The target is a helix-turn-helix DNA binding domain protein, possibly just one domain of the full chain. The site is a mostly helical surface with both acidic and nonpolar side chains, plus a few loop residues. The binder is a nanobody, numbered sequentially along its chain rather than by an antibody scheme. Nothing here is measured in a lab: structures and binding effects alike are computed predictions.

Target sequence: MTVIDIDARRRARDLIEAEADLKSIAYTYGYHSSIQATANGYAATLTELNGRRALTVEPQQSIWDTRDHVMCFLAAQPIPKGFL

Starting nanobody: EVQLVESGGGLVQAGGSLRLSCAASGSTISNKIMGWYRQAPGKQRVVVASIFRSGSLSYSNSVKGRFTISRDNAKNTVYLQMNSLKPEDTAVYYCWLYSGGGRFYWGQGTQVTVSS

Co-folded model of the target and the binder:
Amino acid sequence: MTVIDIDARRRARDLIEAEADLKSIAYTYGYHSSIQATANGYAATLTELNGRRALTVEPQQSIWDTRDHVMCFLAAQPIPKGFL
Amino acid sequence: EVQLVESGGGLVQAGGSLRLSCAASGSTISNKIMGWYRQAPGKQRVVVASIFRSGSLSYSNSVKGRFTISRDNAKNTVYLQMNSLKPEDTAVYYCWLYSGGGRFYWGQGTQVTVSS
């Protein structure tokens, strides 16, 4: 256990950071968000509070690219009335 | 305070070219997510082109092969080179930046009008 997989620790930290960033801003826009690790990379979904799927991000090799696809989508959305 | 100022819009004939600039102040743009969206009158906002934190580029299908997004970190500026312009490209173009921590910044927009 003295030899730690530095890349695995980095990936775990990155996942935590990316999920927190995504959930914080997606909620401001009125979405539930989810990141899924898959065999083909990291995928994401945004779902409206009424359950309608608003965005599906196909798996990306980098979780940051997955997060960034979501941010590009959100940049073009109007800020929901009543949030903040 | 982060500010984004777009420039380079105007009236152009179909088939022509324009280069939009987005000058940022109050924040460096290296390793930031930046991009462009556009909005035509009475229409929804449409994603055009983006630069990811990684440096990867993303384009909407309607502009692939015609538009090129680029970043000059030394000038703190993002560009959108628009070639082979079509009347359906007519819109107000907005630059945006995501600085992390839930903070987006948008410019005031620059009008692009493509006449047939």

At the start, the nanobody's CDR2 loop lies against target residues W64 to C72, CDR3 reaches from D21 and I25 across to A75, and framework residues meet A75 and A76. Each variant is built from the template, the best design so far, and compared with it.

Q: The binder's F52, in CDR2, rests against the target's D65, D68, H69 and C72. What does F to L at position 52 do?

A: The mutation is predicted to be neutral, and the template stays. Leucine keeps D65, D68 and H69 but loses C72, which suggests that a smaller nonpolar side chain can do much of the ring's job.

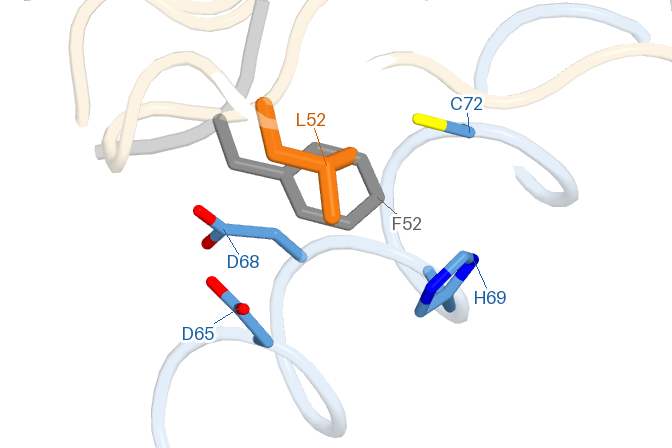
F to L at position 52 beside target D65, D68, H69 and C72, with the old side chain gray, the new one orange and target residues blue. Here and below, any dashes link polar atoms that lie close in one sampled model; the description keeps to bonds found in a majority of the models.

Q: Further along CDR2, S56 only grazes the target's D65. What about S to R at position 56?

A: Predicted affinity holds about level, so serine stays. Arginine forms a salt bridge with D65 and a hydrogen bond to target Q60. At the edge of an interface, such bonds may only repay the cost of displacing water and pinning down a flexible side chain.

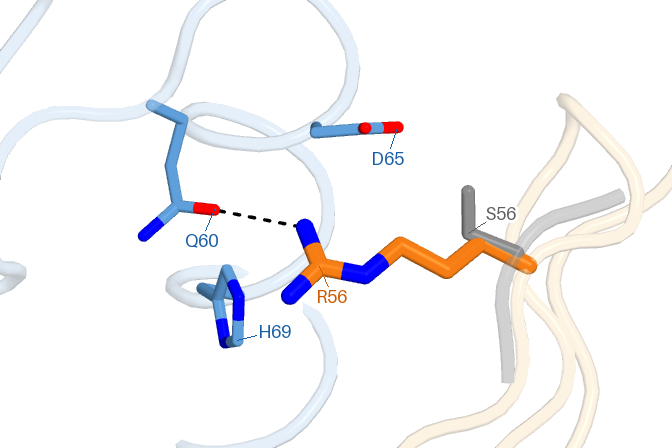
S to R at position 56, with target Q60, D65 and H69.

Q: The acidic D65 and D68 are among the target residues under F52. How does F to K at position 52 fare?

A: It is predicted to destabilize the complex severely and is dropped. No reliable binding arrangement emerges. The position probably needs nonpolar packing, and burying a charge there may cost more than the nearby acids return.

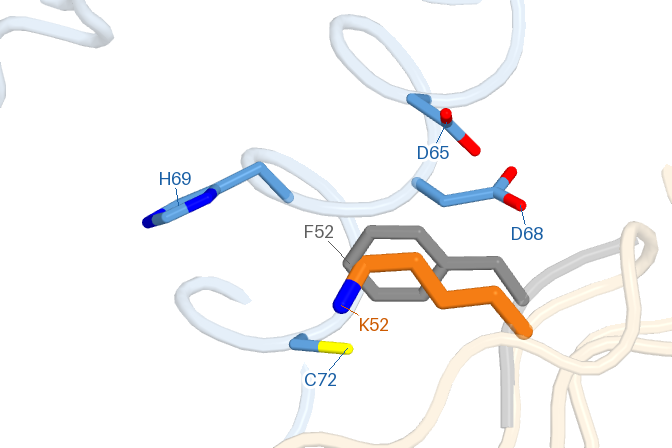
F to K at position 52, with target D65, D68, H69 and C72.

Q: S to G at position 56 removes the side chain that brushes target D65. What follows?

A: The predicted effect is neutral, and the template is unchanged. Glycine has no lasting contact with the target, so the serine was probably contributing little.

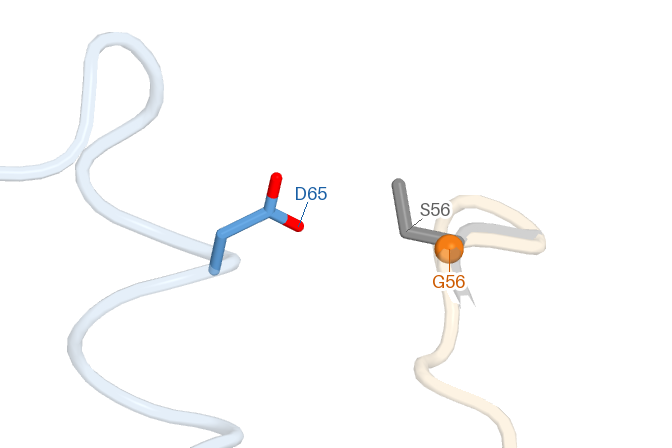
S to G at position 56, with target D65.

Q: In CDR1, the binder's I33 sits against target D68 and M71. What happens with I to R at position 33?

A: Predicted affinity falls, and isoleucine stays. The variant cannot be placed on the target with confidence. A long, charged side chain plausibly makes a poor neighbor for the nonpolar M71, even with an aspartate close by.

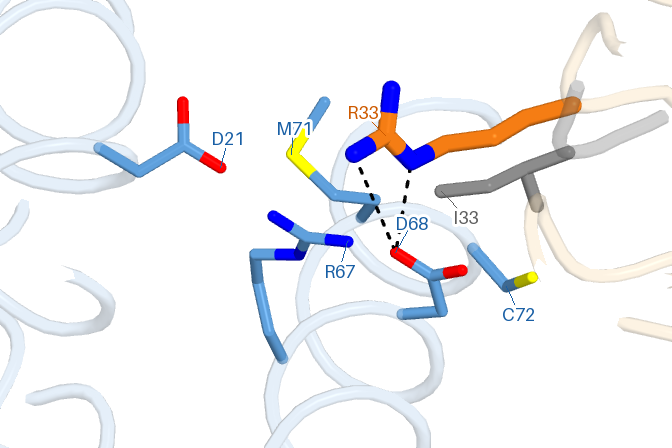
I to R at position 33, with target D21, R67, D68, M71 and C72.

Q: The binder's Y98, in CDR3, hydrogen-bonds to target D21 and leans on D21, I25 and M71. What comes of Y to H at position 98?

A: Predicted affinity hardly moves, so tyrosine remains. Histidine keeps only the M71 contact. Apparently a ring against the methionine is enough, and the bond to D21 is dispensable.

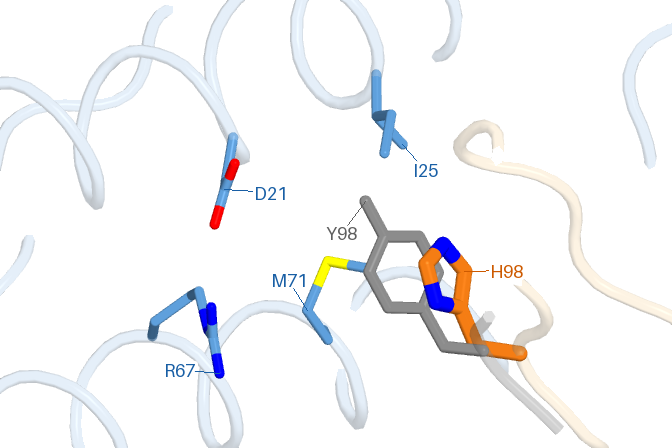
Y to H at position 98, with target D21, I25, R67 and M71.

Q: In CDR2, R53 touches target W64, makes a backbone hydrogen bond to D68 and lies near the similarly charged R67. Its neighbor S54 hydrogen-bonds to D65. What if R to S at position 53 is paired with S to N at position 54?

A: The pair is predicted to be neutral and is not adopted. S53 keeps the backbone bond and adds another hydrogen bond to D68, while N54 still bonds to D65. Losing the W64 contact may offset relief from charge repulsion, though the separate effects are unknown.

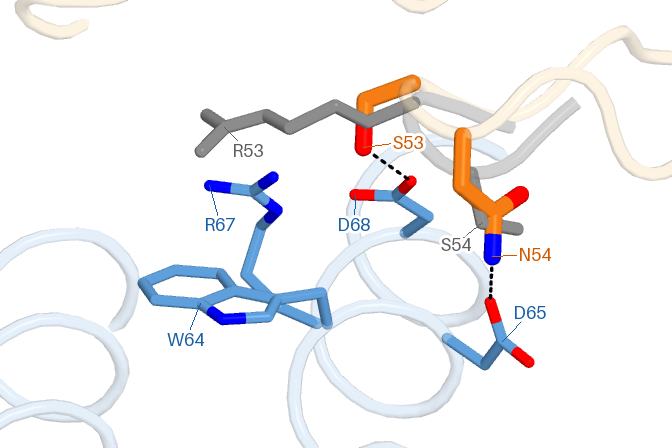
R to S at position 53 and S to N at position 54, with target W64, D65, R67 and D68.

Q: F52 covers target D65, D68, H69 and C72, while G100 in CDR3 has no persistent contact. What is the effect of F to P at position 52 together with G to D at position 100?

A: The combination is predicted to be strongly deleterious and is discarded. It yields no trustworthy model of the complex. Proline removes the ring and constrains the backbone, while aspartate adds negative charge facing an acidic site, so either could be responsible.

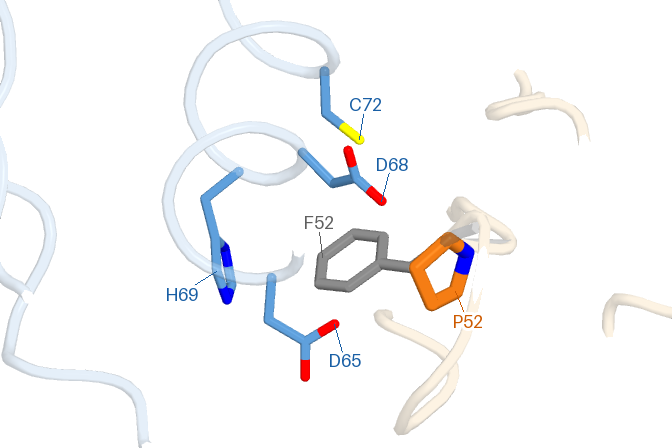
F to P at position 52, with the variant laid onto the earlier design's pose beside target D65, D68, H69 and C72.

Q: The binder's S54 hydrogen-bonds to target D65. How about S to Y at position 54?

A: This is predicted to destabilize the complex, so serine stays. Tyrosine lies against W64 but gives up the bond to D65. Since the asparagine variant kept that bond and held level, a compact hydrogen-bond donor seems to suit this spot.

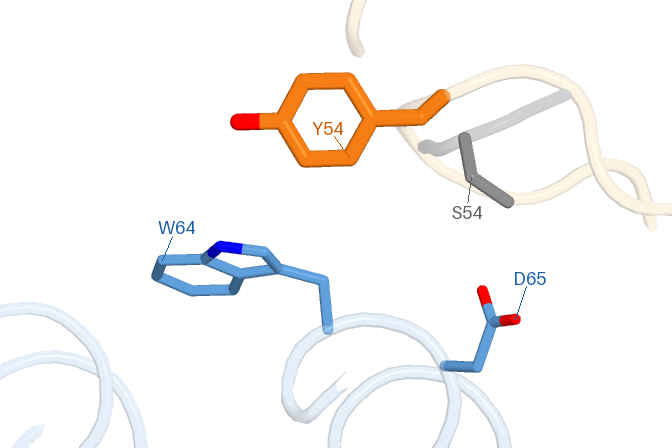
S to Y at position 54, with target W64 and D65.

Q: In CDR3, Y98 meets target D21, I25 and M71, and F104 nestles among I25, M71, L74 and A75. What do Y to R at position 98 and F to Y at position 104 do together?

A: Predicted affinity falls sharply, and neither mutation is kept. The modelled binding arrangement becomes unreliable. Both bring more polar groups to a largely nonpolar patch, a plausible cause, but this variant cannot apportion the blame.

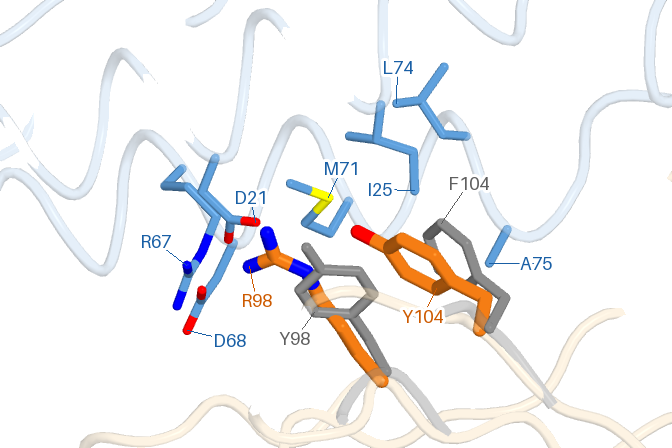
Y to R at position 98 and F to Y at position 104, laid onto the earlier design's pose with target D21, I25, M71, L74 and A75.

Q: S56 makes only glancing contact with target D65. What does S to Q at position 56 bring?

A: It is predicted to stabilize the complex, and this variant becomes the template. Glutamine touches Q60 and D65 only lightly. The contacts do not explain the gain, especially as arginine bonded to both without benefit.

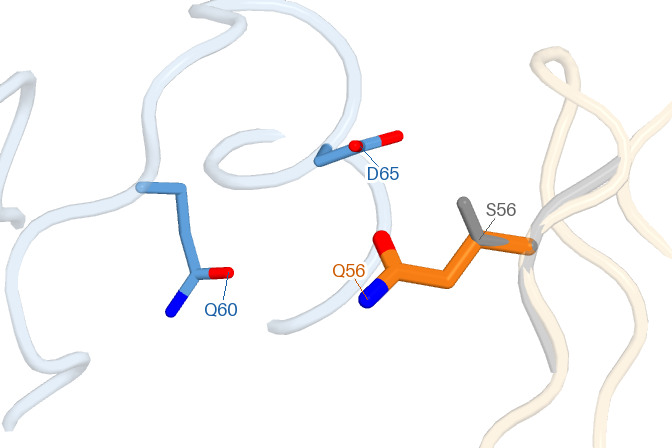
S to Q at position 56, with target Q60 and D65.

Q: F52 still lies on target D65, D68, H69 and C72. What is the result of F to R at position 52?

A: The mutation is predicted to be highly deleterious, and phenylalanine stays. As with lysine, no dependable complex is modelled, reinforcing the inference that this position rejects positive charge.

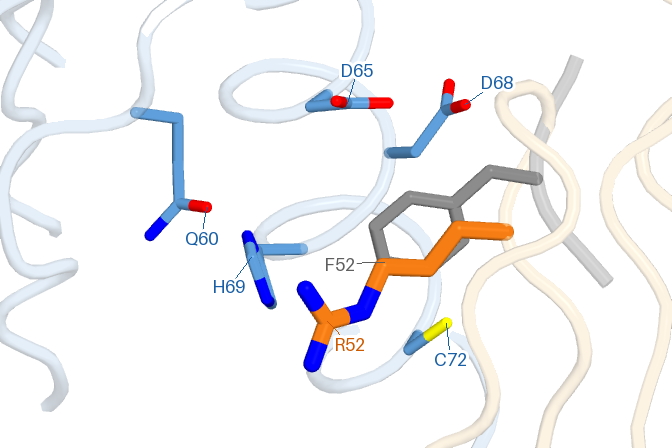
F to R at position 52, with target Q60, D65, D68, H69 and C72.

Q: F to Y at position 52 adds a hydroxyl to the ring that covers those same target residues. How does it compare?

A: Predicted affinity falls, so the template stands. Tyrosine retains D65, D68, H69 and C72, but elsewhere the binder's Y98 no longer presses on D21. The hydroxyl may be awkward to bury and may shift the binder, though the local contacts show no fault.

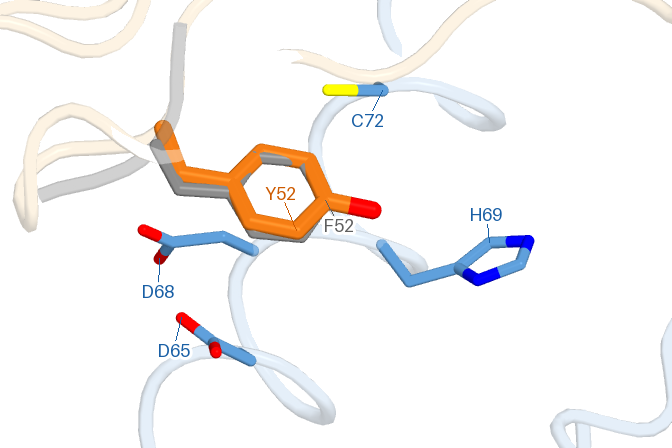
F to Y at position 52, with target D65, D68, H69 and C72.

Q: I33 contacts target D68 and M71, and Q56 skims Q60 and D65. What about I to R at position 33 with Q to K at position 56?

A: Together they are predicted to destabilize the complex, and both are left behind. R33 keeps the old contacts and forms a salt bridge with D68, while K56 forms one with D65. However, R33 sits near the target's positive R67, the binder's R53 leaves W64, and Y98 loses D21. Arginine is the likelier culprit, since it was also unfavorable alone.

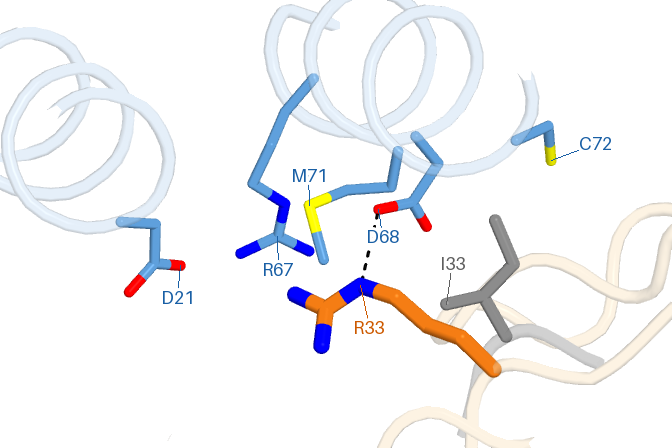
I to R at position 33, with target D21, R67, D68, M71 and C72.

Q: In the current template, F104 is surrounded by target I25, Y29, M71, L74 and A75. What does F to Y at position 104 do by itself?

A: Predicted affinity falls steeply, and phenylalanine is retained. No convincing bound arrangement is found. This greasy pocket likely has no room or partner for a hydroxyl. The mutation could account for the earlier result with arginine at position 98, leaving that arginine's own effect unknown.

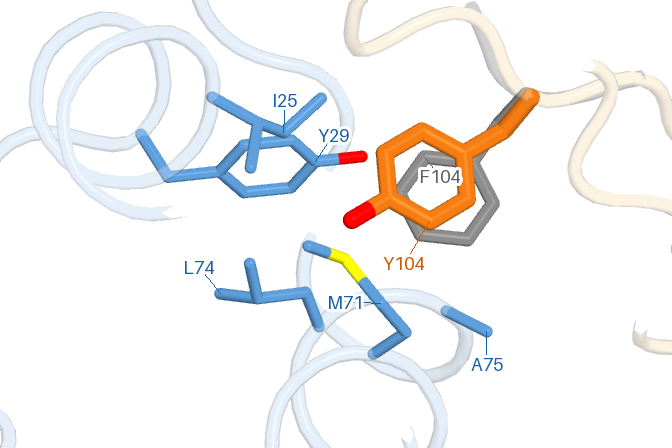
F to Y at position 104, laid onto the earlier design's pose with target I25, Y29, M71, L74 and A75.

Q: I to L at position 33 moves the branch point of the side chain that meets target D68 and M71. What is the outcome?

A: It is predicted to be beneficial, and the template now carries L33 and Q56. Leucine touches the same residues, while the binder's Y98 gains contact with R67 and F104 loses Y29. Its shape may seat the loops better, although the contacts offer no clear explanation.

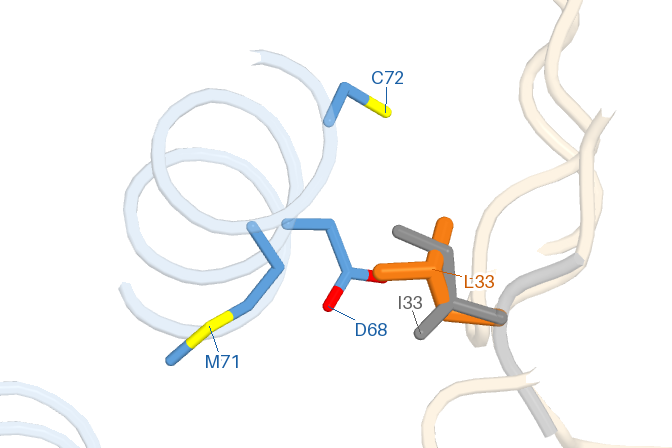
I to L at position 33, with target D68, M71 and C72.

Q: In CDR3, the backbone of G101 hydrogen-bonds to target D21. What happens with G to L at position 101?

A: The complex is predicted to be about as stable as before, so glycine stays. Leucine loses the bond and merely brushes D21, while the binder's F104 regains Y29. These changes may cancel, or may both be minor.

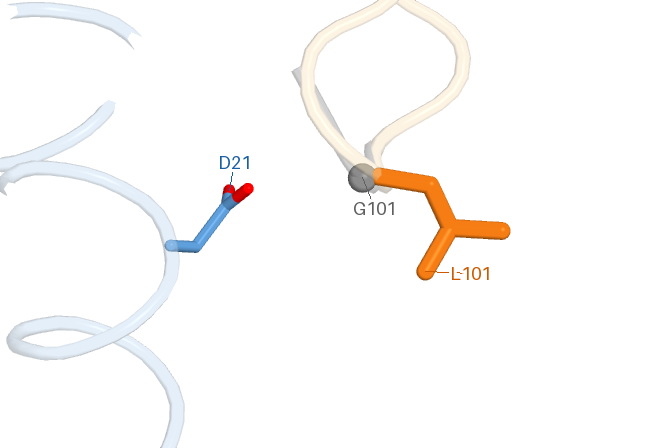
G to L at position 101, with target D21.

Q: In CDR2, Q56 lightly touches target Q60 and D65, and S58 makes no consistent contact. What do Q to K at position 56 and S to K at position 58 do?

A: Predicted affinity rises, and both lysines enter the template. K56 hydrogen-bonds to Q60 and H69, and K58 both bonds to H69 and lies against it. Elsewhere, the binder's V47 gains contact with A75 and A76, and Y98 with I25. Engaging H69 may settle the whole interface, but neither lysine is tested alone, so the credit belongs to the pair.

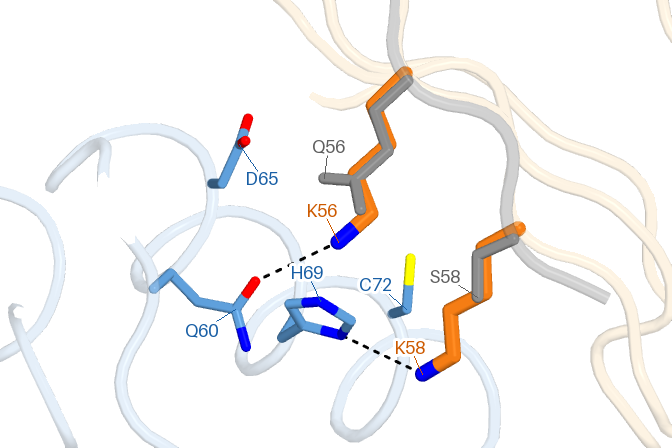
Q to K at position 56 and S to K at position 58, with target Q60, D65, H69 and C72.

That variant is the best design overall. It differs from the start by I to L at position 33, S to K at position 56 (by way of Q) and S to K at position 58. Its predicted binding is far better than the starting nanobody's, and its interface is modelled with confidence.

Final nanobody: EVQLVESGGGLVQAGGSLRLSCAASGSTISNKLMGWYRQAPGKQRVVVASIFRSGKLKYSNSVKGRFTISRDNAKNTVYLQMNSLKPEDTAVYYCWLYSGGGRFYWGQGTQVTVSS

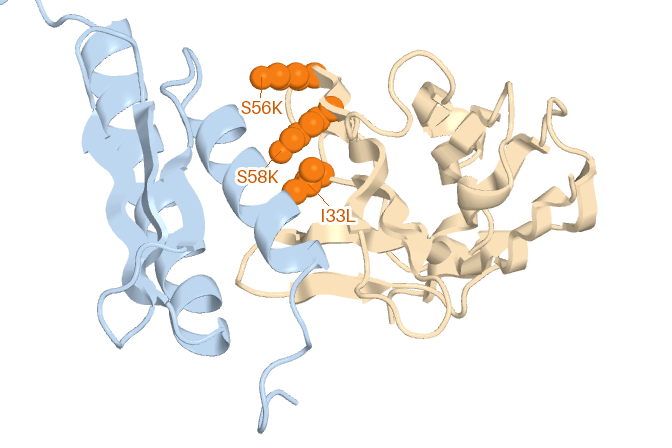
The whole final complex, with the target pale blue, the binder pale orange and the side chains that differ from the start as orange spheres.

For this target, the predictions favor a nonpolar core with hydrogen-bond donors around it. The core calls for phenylalanine at binder position 104, in the pocket of target I25, Y29, M71, L74 and A75, and phenylalanine or leucine at 52, over D65, D68 and H69. Leucine is preferred at 33, against D68 and M71, and tyrosine or histidine serves at 98, beside M71. The binder's W96, R45, V47 and W106 add packing from C72 to I79, though none was varied.

Around that core, the predictions favor a small donor at 54 for target D65, and lysines together at 56 and 58, reaching Q60 and H69. They argue against positive charge at 33 or 52, an added hydroxyl at 52 or 104, and tyrosine at 54. Although the site is rich in aspartates, no variant that adds a salt bridge to them improves predicted affinity, so the nonpolar fit is the first thing to protect.